User: The target is a secreted protein from Actinomycetes, possibly just one domain of it: MITPTKGIAPQRALLTVGAQISMVLKEPMTVSQAWNALKTWRAHHGNSPVLPFSWFALSLDLLYALDAIHYEDGMLYRKRVN

The starting binder is a 125-residue nanobody: EVQLVESGGGVVQPGGSLRLSCAASGFTGGVLAMYWYRQAAGIERELIAAIYPIVPPHYVDSVKGRFTISRDNSENTMYLQMNSLRAEDTGLYYCARVDLRRGSGGSPFTLIYSWGQGTLVTVSS

Here is the predicted structure of the unmutated complex.
């Protein structure tokens, strides 16, 4: 049985945050811009405004590892999906 | 599973320096994040530094400018360089990491969370 780890988000939560990041990534953004956009989006959609940065960072890295986003010259890009 | 072993802890005077290492073995495929935590007596374990593939390293304010997290090219070893150590830095230091395992069968992937046993840092005051 895997013990819950403090400060590390469960897989389901990371996927939810990842989907939200994808929705706010309408145009190329820096990591800081994406973080601010996500916080704003979550506040407007009834989500708690308290999202730890570590959850955002891990979700972003998950998107990158799954090839859902691209990172070049300090900018994040959403990859096209058809 | 991934096994993590910390080393480099010890006793040091205030103002001194230590370099902690975290060696990983076992399944070490797609690393998503690597972390250092510390735990002082009677206090909850605290995340103090994190290193990511694309996000810049993150530090809590109490260690910014004094501690540097890094990793080798193989991502099998992570380090924490600790400078200008203070008495309040005393504690048990743990490394942790999250790895991505691409799924087989019905699941596209699995996240693997791993912790080390900890290495003790004592800053004498």

Where do they meet?

Reply: Every structure and outcome here is computed, and none is measured. Numbering runs sequentially along each chain, not by an antibody scheme.

The site includes a target loop, K6 to P10, the adjoining Q11, and a largely hydrophobic helical stretch, F53 to L66, that carries the acidic D61. The binder's CDR2 lies against that stretch, while CDR1 and CDR3 reach both it and the loop. Each mutant is built on and compared with the best design so far, the incumbent.

User: What does L32R+F109M do to complex formation?

Reply: Complex formation is predicted to be disfavoured. Binder R32 forms a salt bridge with target D61 but gives up leucine's packing on L58 and L62. Binder M109 keeps target L66 and gains a backbone hydrogen bond to Q11, yet loses L15 and L62. The polar gains apparently do not repay the lost hydrophobic contact.

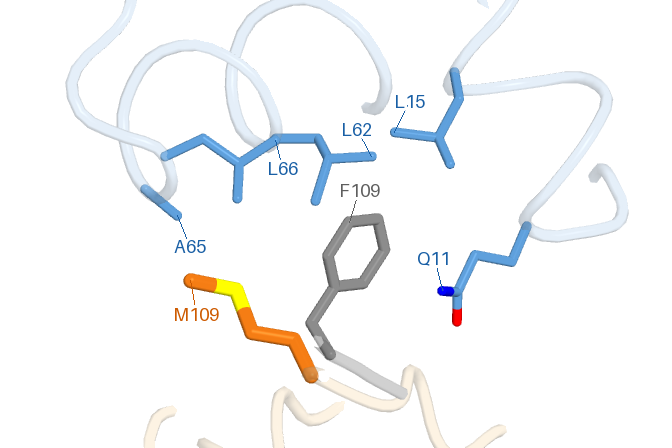
F109M near target Q11, L15, L62 and L66, with the old side chain gray, the new one orange and target residues blue. Throughout, dashed lines are the polar contacts of just the one model drawn; the text goes by what most predictions agree on, which may be fewer bonds.

User: What would you expect H58I+V98L to do to binding strength?

Reply: Probably weaken it, by the prediction. Binder I58 meets target F53 as histidine does. Binder V98 rests on target I8 and L58, whereas the larger leucine only grazes L58, suggesting that shape matters here as well as hydrophobicity.

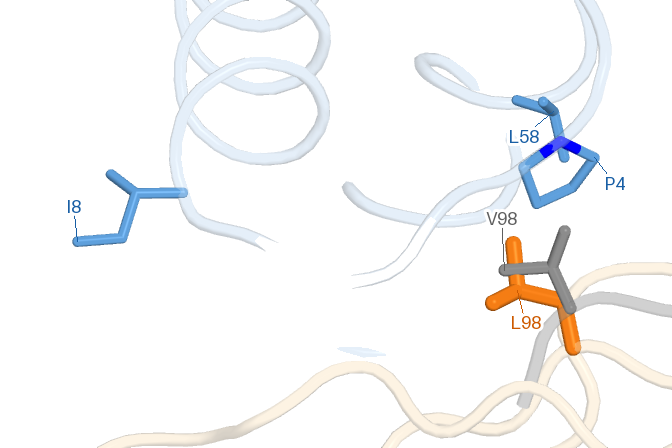
V98L beside target P4, I8 and L58.

User: Can I order G30R+P53T without worrying about losing binding?

Reply: Yes, predicted binding improves greatly, and this becomes the incumbent. Binder R30 reaches target A65, where glycine has no steady contact. Binder T53 keeps proline's packing on target D61 and adds Y64, and the backbones of binder T53 and I54 now hydrogen-bond to D61. Replacing proline frees a backbone NH, a plausible cause, though neither swap is tested alone.

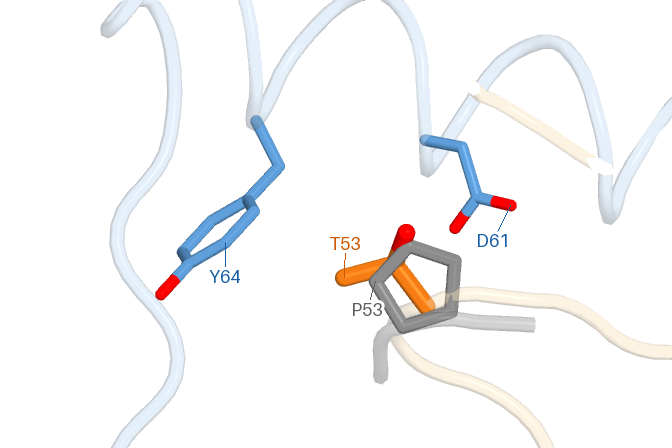
P53T beside target D61 and Y64.

User: Does the L32E+L111S mutant hold the target more tightly?

Reply: Seemingly not; its modelled grip loosens sharply. Binder L32 lies against target L58, D61 and L62, but glutamate only brushes D61 and A65, perhaps repelled by the aspartate. Binder S111 loses leucine's packing and backbone hydrogen bond with target Q11.

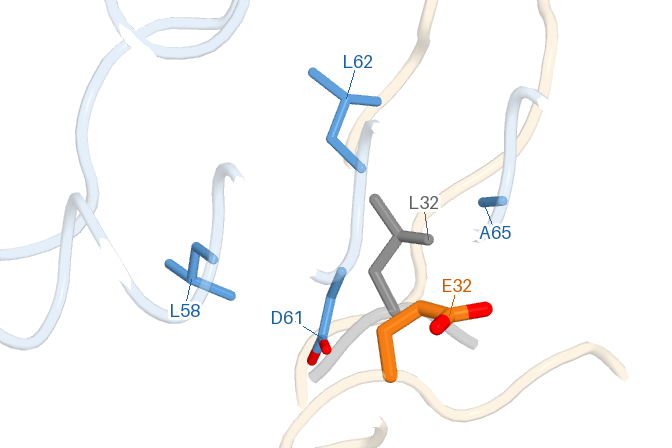
L32E among target L58, D61, L62 and A65.

User: How does Y52P+I54L alter recognition of the target?

Reply: Predicted recognition is essentially unchanged, so the incumbent stays. Binder P52 keeps target A57 but drops L58 and D61. Binder L54 loses target L76 while retaining L60, Y64, Y71 and the backbone bond to D61, so a similar aliphatic side chain appears to serve.

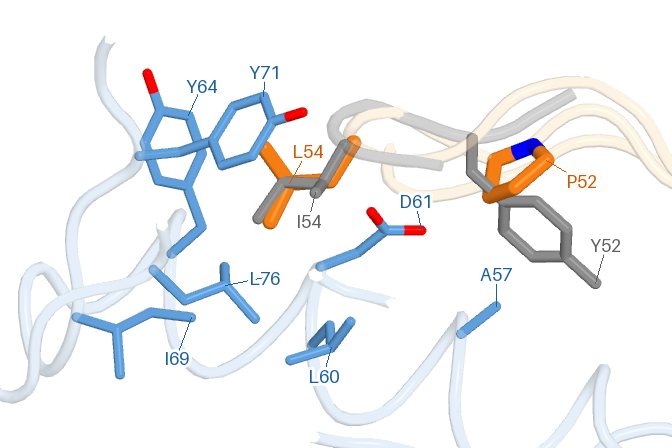
Y52P and I54L with target A57, L60, D61, Y64 and Y71.

User: Would A33K+V98P be a gain or a loss for binding?

Reply: A large predicted loss. Binder K33, like alanine, hardly reaches target D61, and binder P98 loses valine's contact with target L58. The pose shifts, taking binder L32 off target L58 and L62, and binder Y35 off target I8.

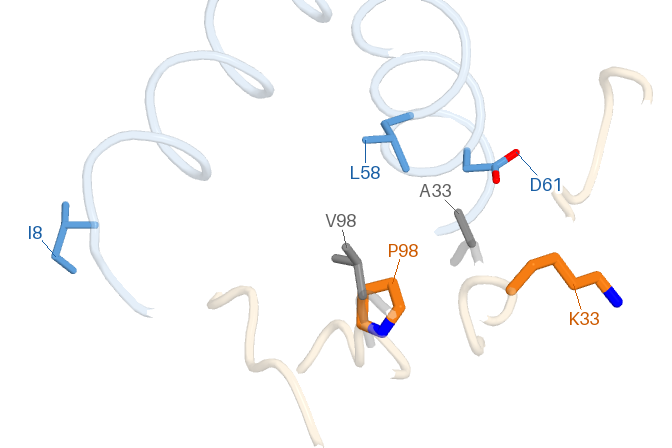
A33K and V98P near target I8, L58 and D61.

User: Predict the effect of T53V+L100V on complex formation.

Reply: It is predicted to be about unaffected. Binder V53 keeps the backbone bond to target D61 and the packing on D61 and Y64, so threonine's hydroxyl looks dispensable. Binder V100 draws back from target A65 and L66 without evident cost. Neither swap is kept.

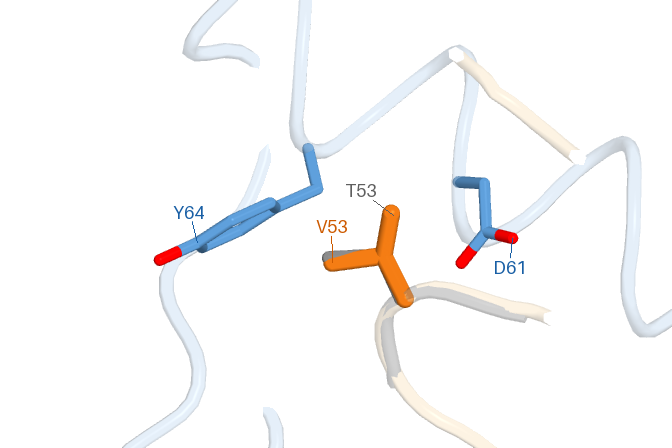
T53V next to target D61 and Y64.

User: What should R102L+Y113L do to binding strength, if anything?

Reply: Probably nothing, as modelled, and the incumbent stands. Binder L102 only skims target L66, which arginine lies against. Binder L113 keeps target I8 but trades tyrosine's contacts along A9, P10 and Q11 for packing and a backbone hydrogen bond with target T5, which may compensate.

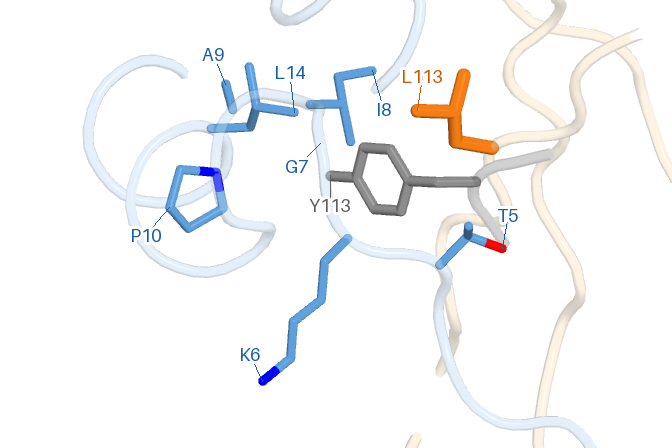
Y113L along target T5, I8, A9 and P10.

User: Is Y52K+Y113V safe to order without losing binding?

Reply: No, binding is expected to drop steeply. Binder K52 keeps target A57 and L58 but loses D61, forming no salt bridge despite its charge. Binder V113 retains only target I8, without tyrosine's hydrogen bonds to the A9 and Q11 backbone. Either swap could be responsible.

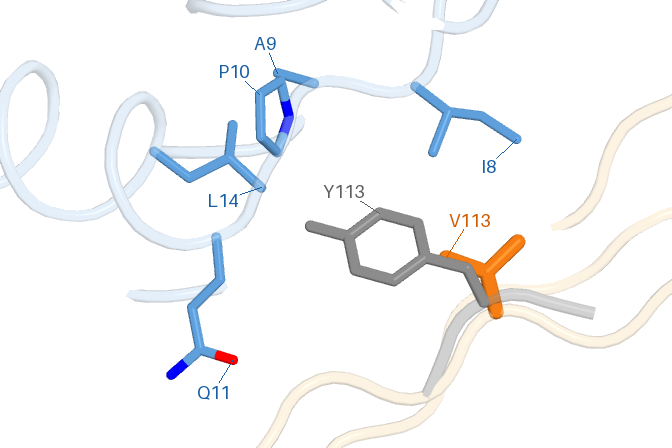
Y113V with target I8, A9, P10 and Q11.

User: Does P56G+P57I hold on more tightly?

Reply: Seemingly yes; the predicted grip tightens, and both swaps join the incumbent. Neither binder position has a steady target contact before or after. Elsewhere, binder V98 gains target I8, while binder T53 and V55 lose packing on target D61 and V31 respectively. These contacts do not explain the gain; removing the prolines may let CDR2 settle differently.

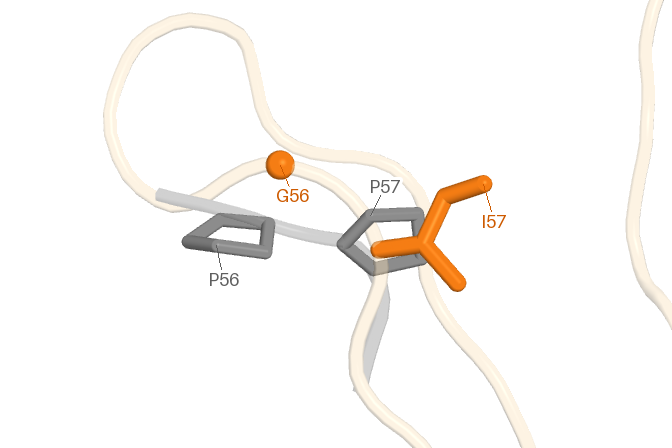
P56G and P57I, with no target residue close enough to draw.

User: How does T53V+L111I affect recognition?

Reply: Computed recognition stays about the same, and neither swap is carried forward. Binder V53 keeps the backbone bond to target D61 and adds packing there. Binder I111 loses the backbone bond to target Q11 but still touches Q11 and L62 and adds L14, so isoleucine seems an adequate substitute.

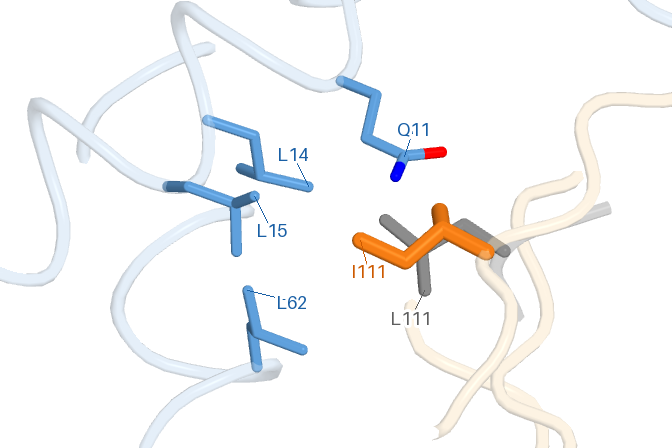
L111I among target Q11, L14, L15 and L62.

User: Is Y52Q+A96L a gain or a loss?

Reply: A predicted loss. Binder Q52 keeps target A57 and hydrogen-bonds to D61, but lacks tyrosine's packing on L58 and D61. Binder L96 reaches target I8, which alanine only grazes, yet binder Y37 and V98 lose that same residue. The leucine may simply displace its neighbours.

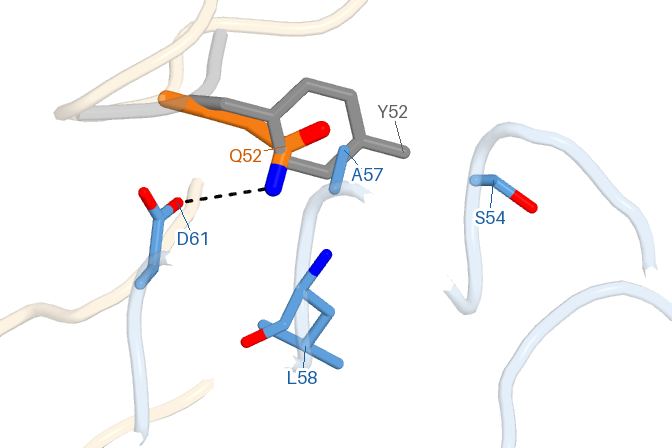
Y52Q beside target S54, A57, L58 and D61.

User: What is the outcome of I54R+H58M for complex formation?

Reply: It is predicted to be strongly disfavoured. Binder R54 keeps target Y64 and the backbone bond to D61 but loses L60 and Y71, a nonpolar and aromatic patch that probably suits a charged group poorly. Binder M58 preserves the contact with target F53, though that does not rule out a contribution.

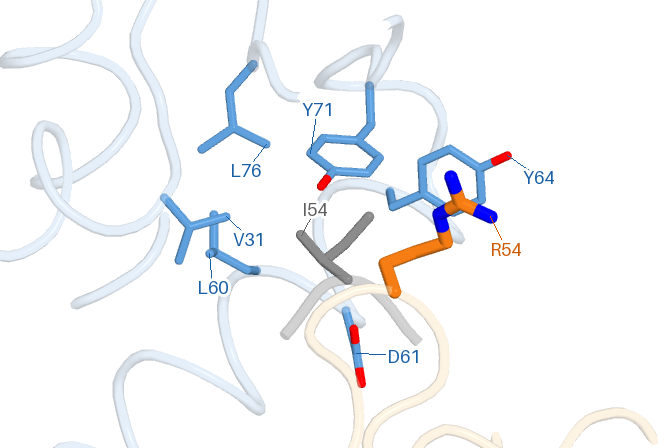
I54R with target L60, D61, Y64 and Y71.

User: What would you expect from L32M+F109Q for binding strength?

Reply: No real change is predicted, so the incumbent remains. Binder M32 covers target L58, D61 and L62 as leucine does, consistent with their similar size and nonpolar character. Binder Q109 all but loses phenylalanine's contact with target L66, which suggests that contact matters little in this design.

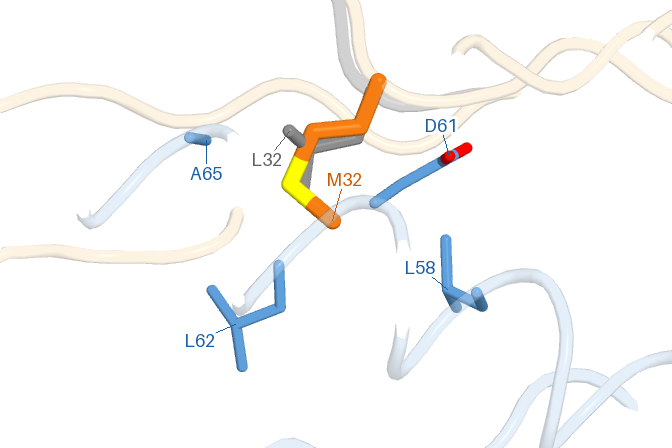
L32M against target L58, D61, L62 and A65.

User: Can I order Y52R+Y113F and expect to keep binding?

Reply: No, predicted binding falls a long way. Binder R52 holds target A57 but loses L58 and D61. Binder F113, lacking the hydroxyl, loses the hydrogen bonds to target A9 and Q11 and sits against P4 and P10. Target I8 also loses its packing with binder positions 35, 37 and 113.

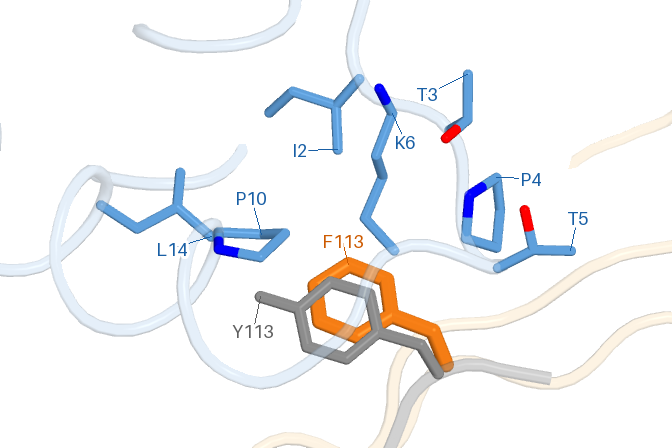
Y113F near target P4, T5, K6 and P10.

User: Does I54N+V98L grip the target more tightly?

Reply: Seemingly not; its predicted grip is far looser. No reliable pose emerges, so the new contacts are unknown. In the incumbent, binder I54 covers target L60, Y64 and Y71, and binder V98 covers target I8 and L58. Polar asparagine plausibly suits the first patch badly, but V98L also appears in an earlier loss.

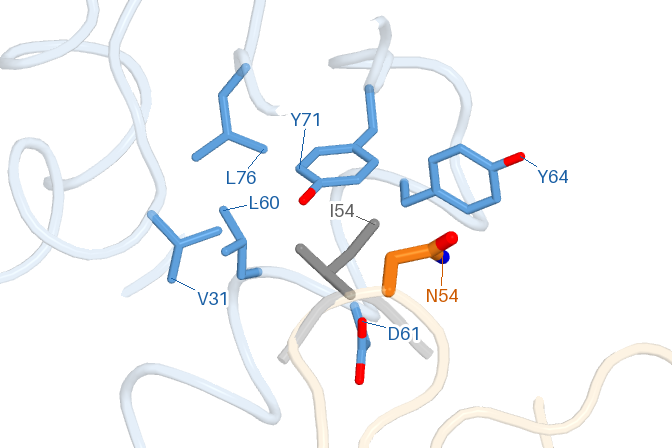
I54N with target L60, Y64, Y71 and L76.

User: How does T53G+L111G change recognition?

Reply: Modelled recognition worsens greatly. Binder G53 retains the backbone bond to target D61 but leaves Y64. Binder G111 loses all of leucine's hold on target Q11 and L62. Two glycines remove packing surface and may also make the loops too flexible.

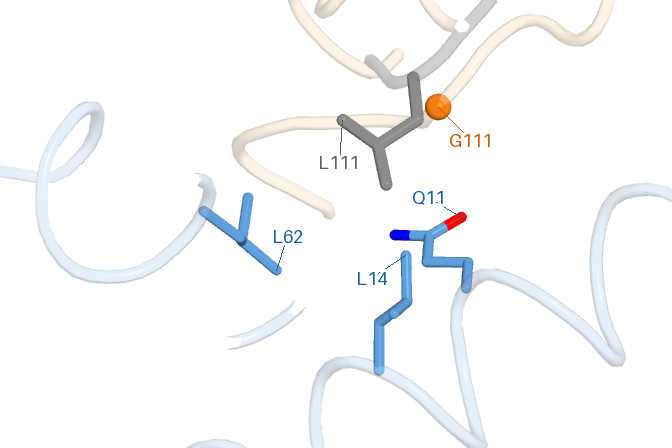
L111G beside target Q11, L14 and L62.

User: Would Y35F+T53S be a gain or a loss?

Reply: Neither, by the prediction, so it is not adopted. Binder F35 keeps target I8 and adds L58, suggesting the ring suffices. Binder S53 keeps the backbone bond to target D61 and packs there instead of on Y64.

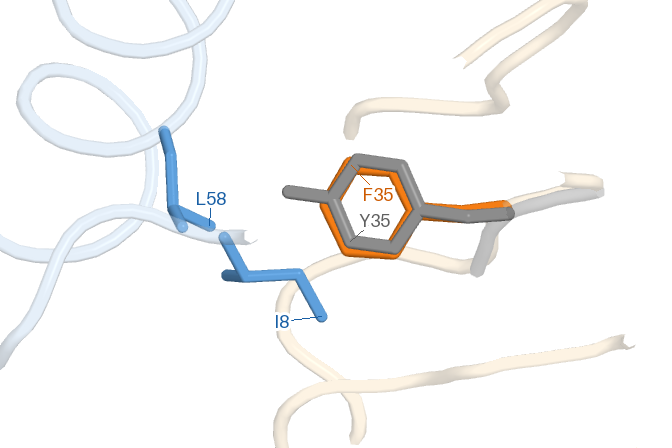
Y35F next to target I8 and L58.

User: Predict how Y52K+H58L affects complex formation.

Reply: It is predicted to be heavily disfavoured. Binder K52 keeps target A57 and hydrogen-bonds to the S54 backbone, but gives up L58 and D61. Binder L58 scarcely reaches target F53, where histidine rests. Thinner packing along the helix is a likely cause, with each swap's share unresolved.

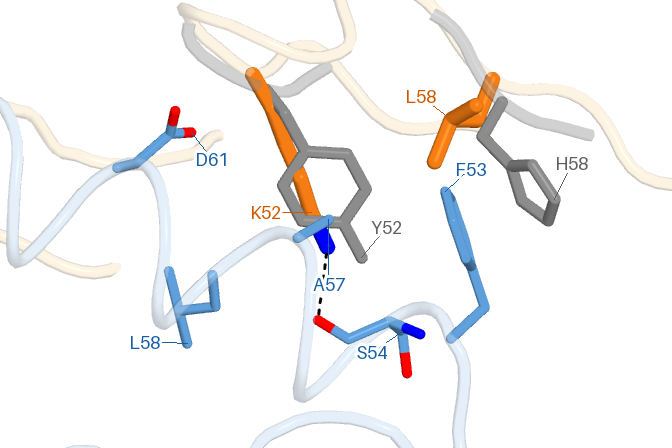
Y52K and H58L facing target F53, S54, A57, L58 and D61.

User: Which design comes out best overall?

Reply: The one carrying G30R+P53T+P56G+P57I, with a confidently modelled interface and far better predicted binding than the start: EVQLVESGGGVVQPGGSLRLSCAASGFTGRVLAMYWYRQAAGIERELIAAIYTIVGIHYVDSVKGRFTISRDNSENTMYLQMNSLRAEDTGLYYCARVDLRRGSGGSPFTLIYSWGQGTLVTVSS

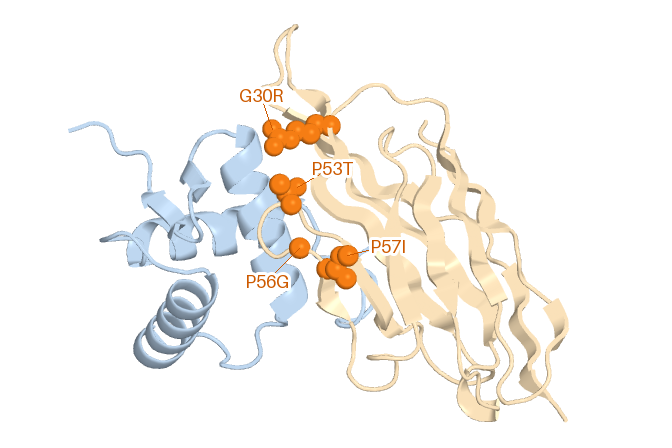
The whole final complex, target pale blue and binder pale orange, with side chains that differ from the start as orange spheres.

User: What does this target want from a binder?

Reply: The predictions favour backbone hydrogen bonds to target D61, surrounded by nonpolar packing. All swaps come in pairs, so preferences at single positions are inferences.

Binder positions 53 and 54 supply those bonds. Threonine, valine and serine all serve at 53, while 54 favours isoleucine or leucine against target L60, Y64 and Y71. Replacing binder prolines 53, 56 and 57 accompanies the gains, as does binder R30 against target A65.

On the binder, 32 favours leucine or methionine over target L58 and L62, 111 favours leucine or isoleucine by target Q11, and 98 does best as valine between target I8 and L58. An aromatic ring at binder 35 covers target I8. Binder Y52 and Y113 are worth keeping, although mutants with proline and leucine there, respectively, hold level. Binder 109 looks more permissive.

The predictions argue against charge at binder 32, lysine, arginine or glutamine at 52, arginine or asparagine at 54, and very small residues at 111. Every mutant replacing binder H58 or V98 also fares worse. A new side-chain bond to target D61 does not appear worth giving up the hydrophobic packing around it.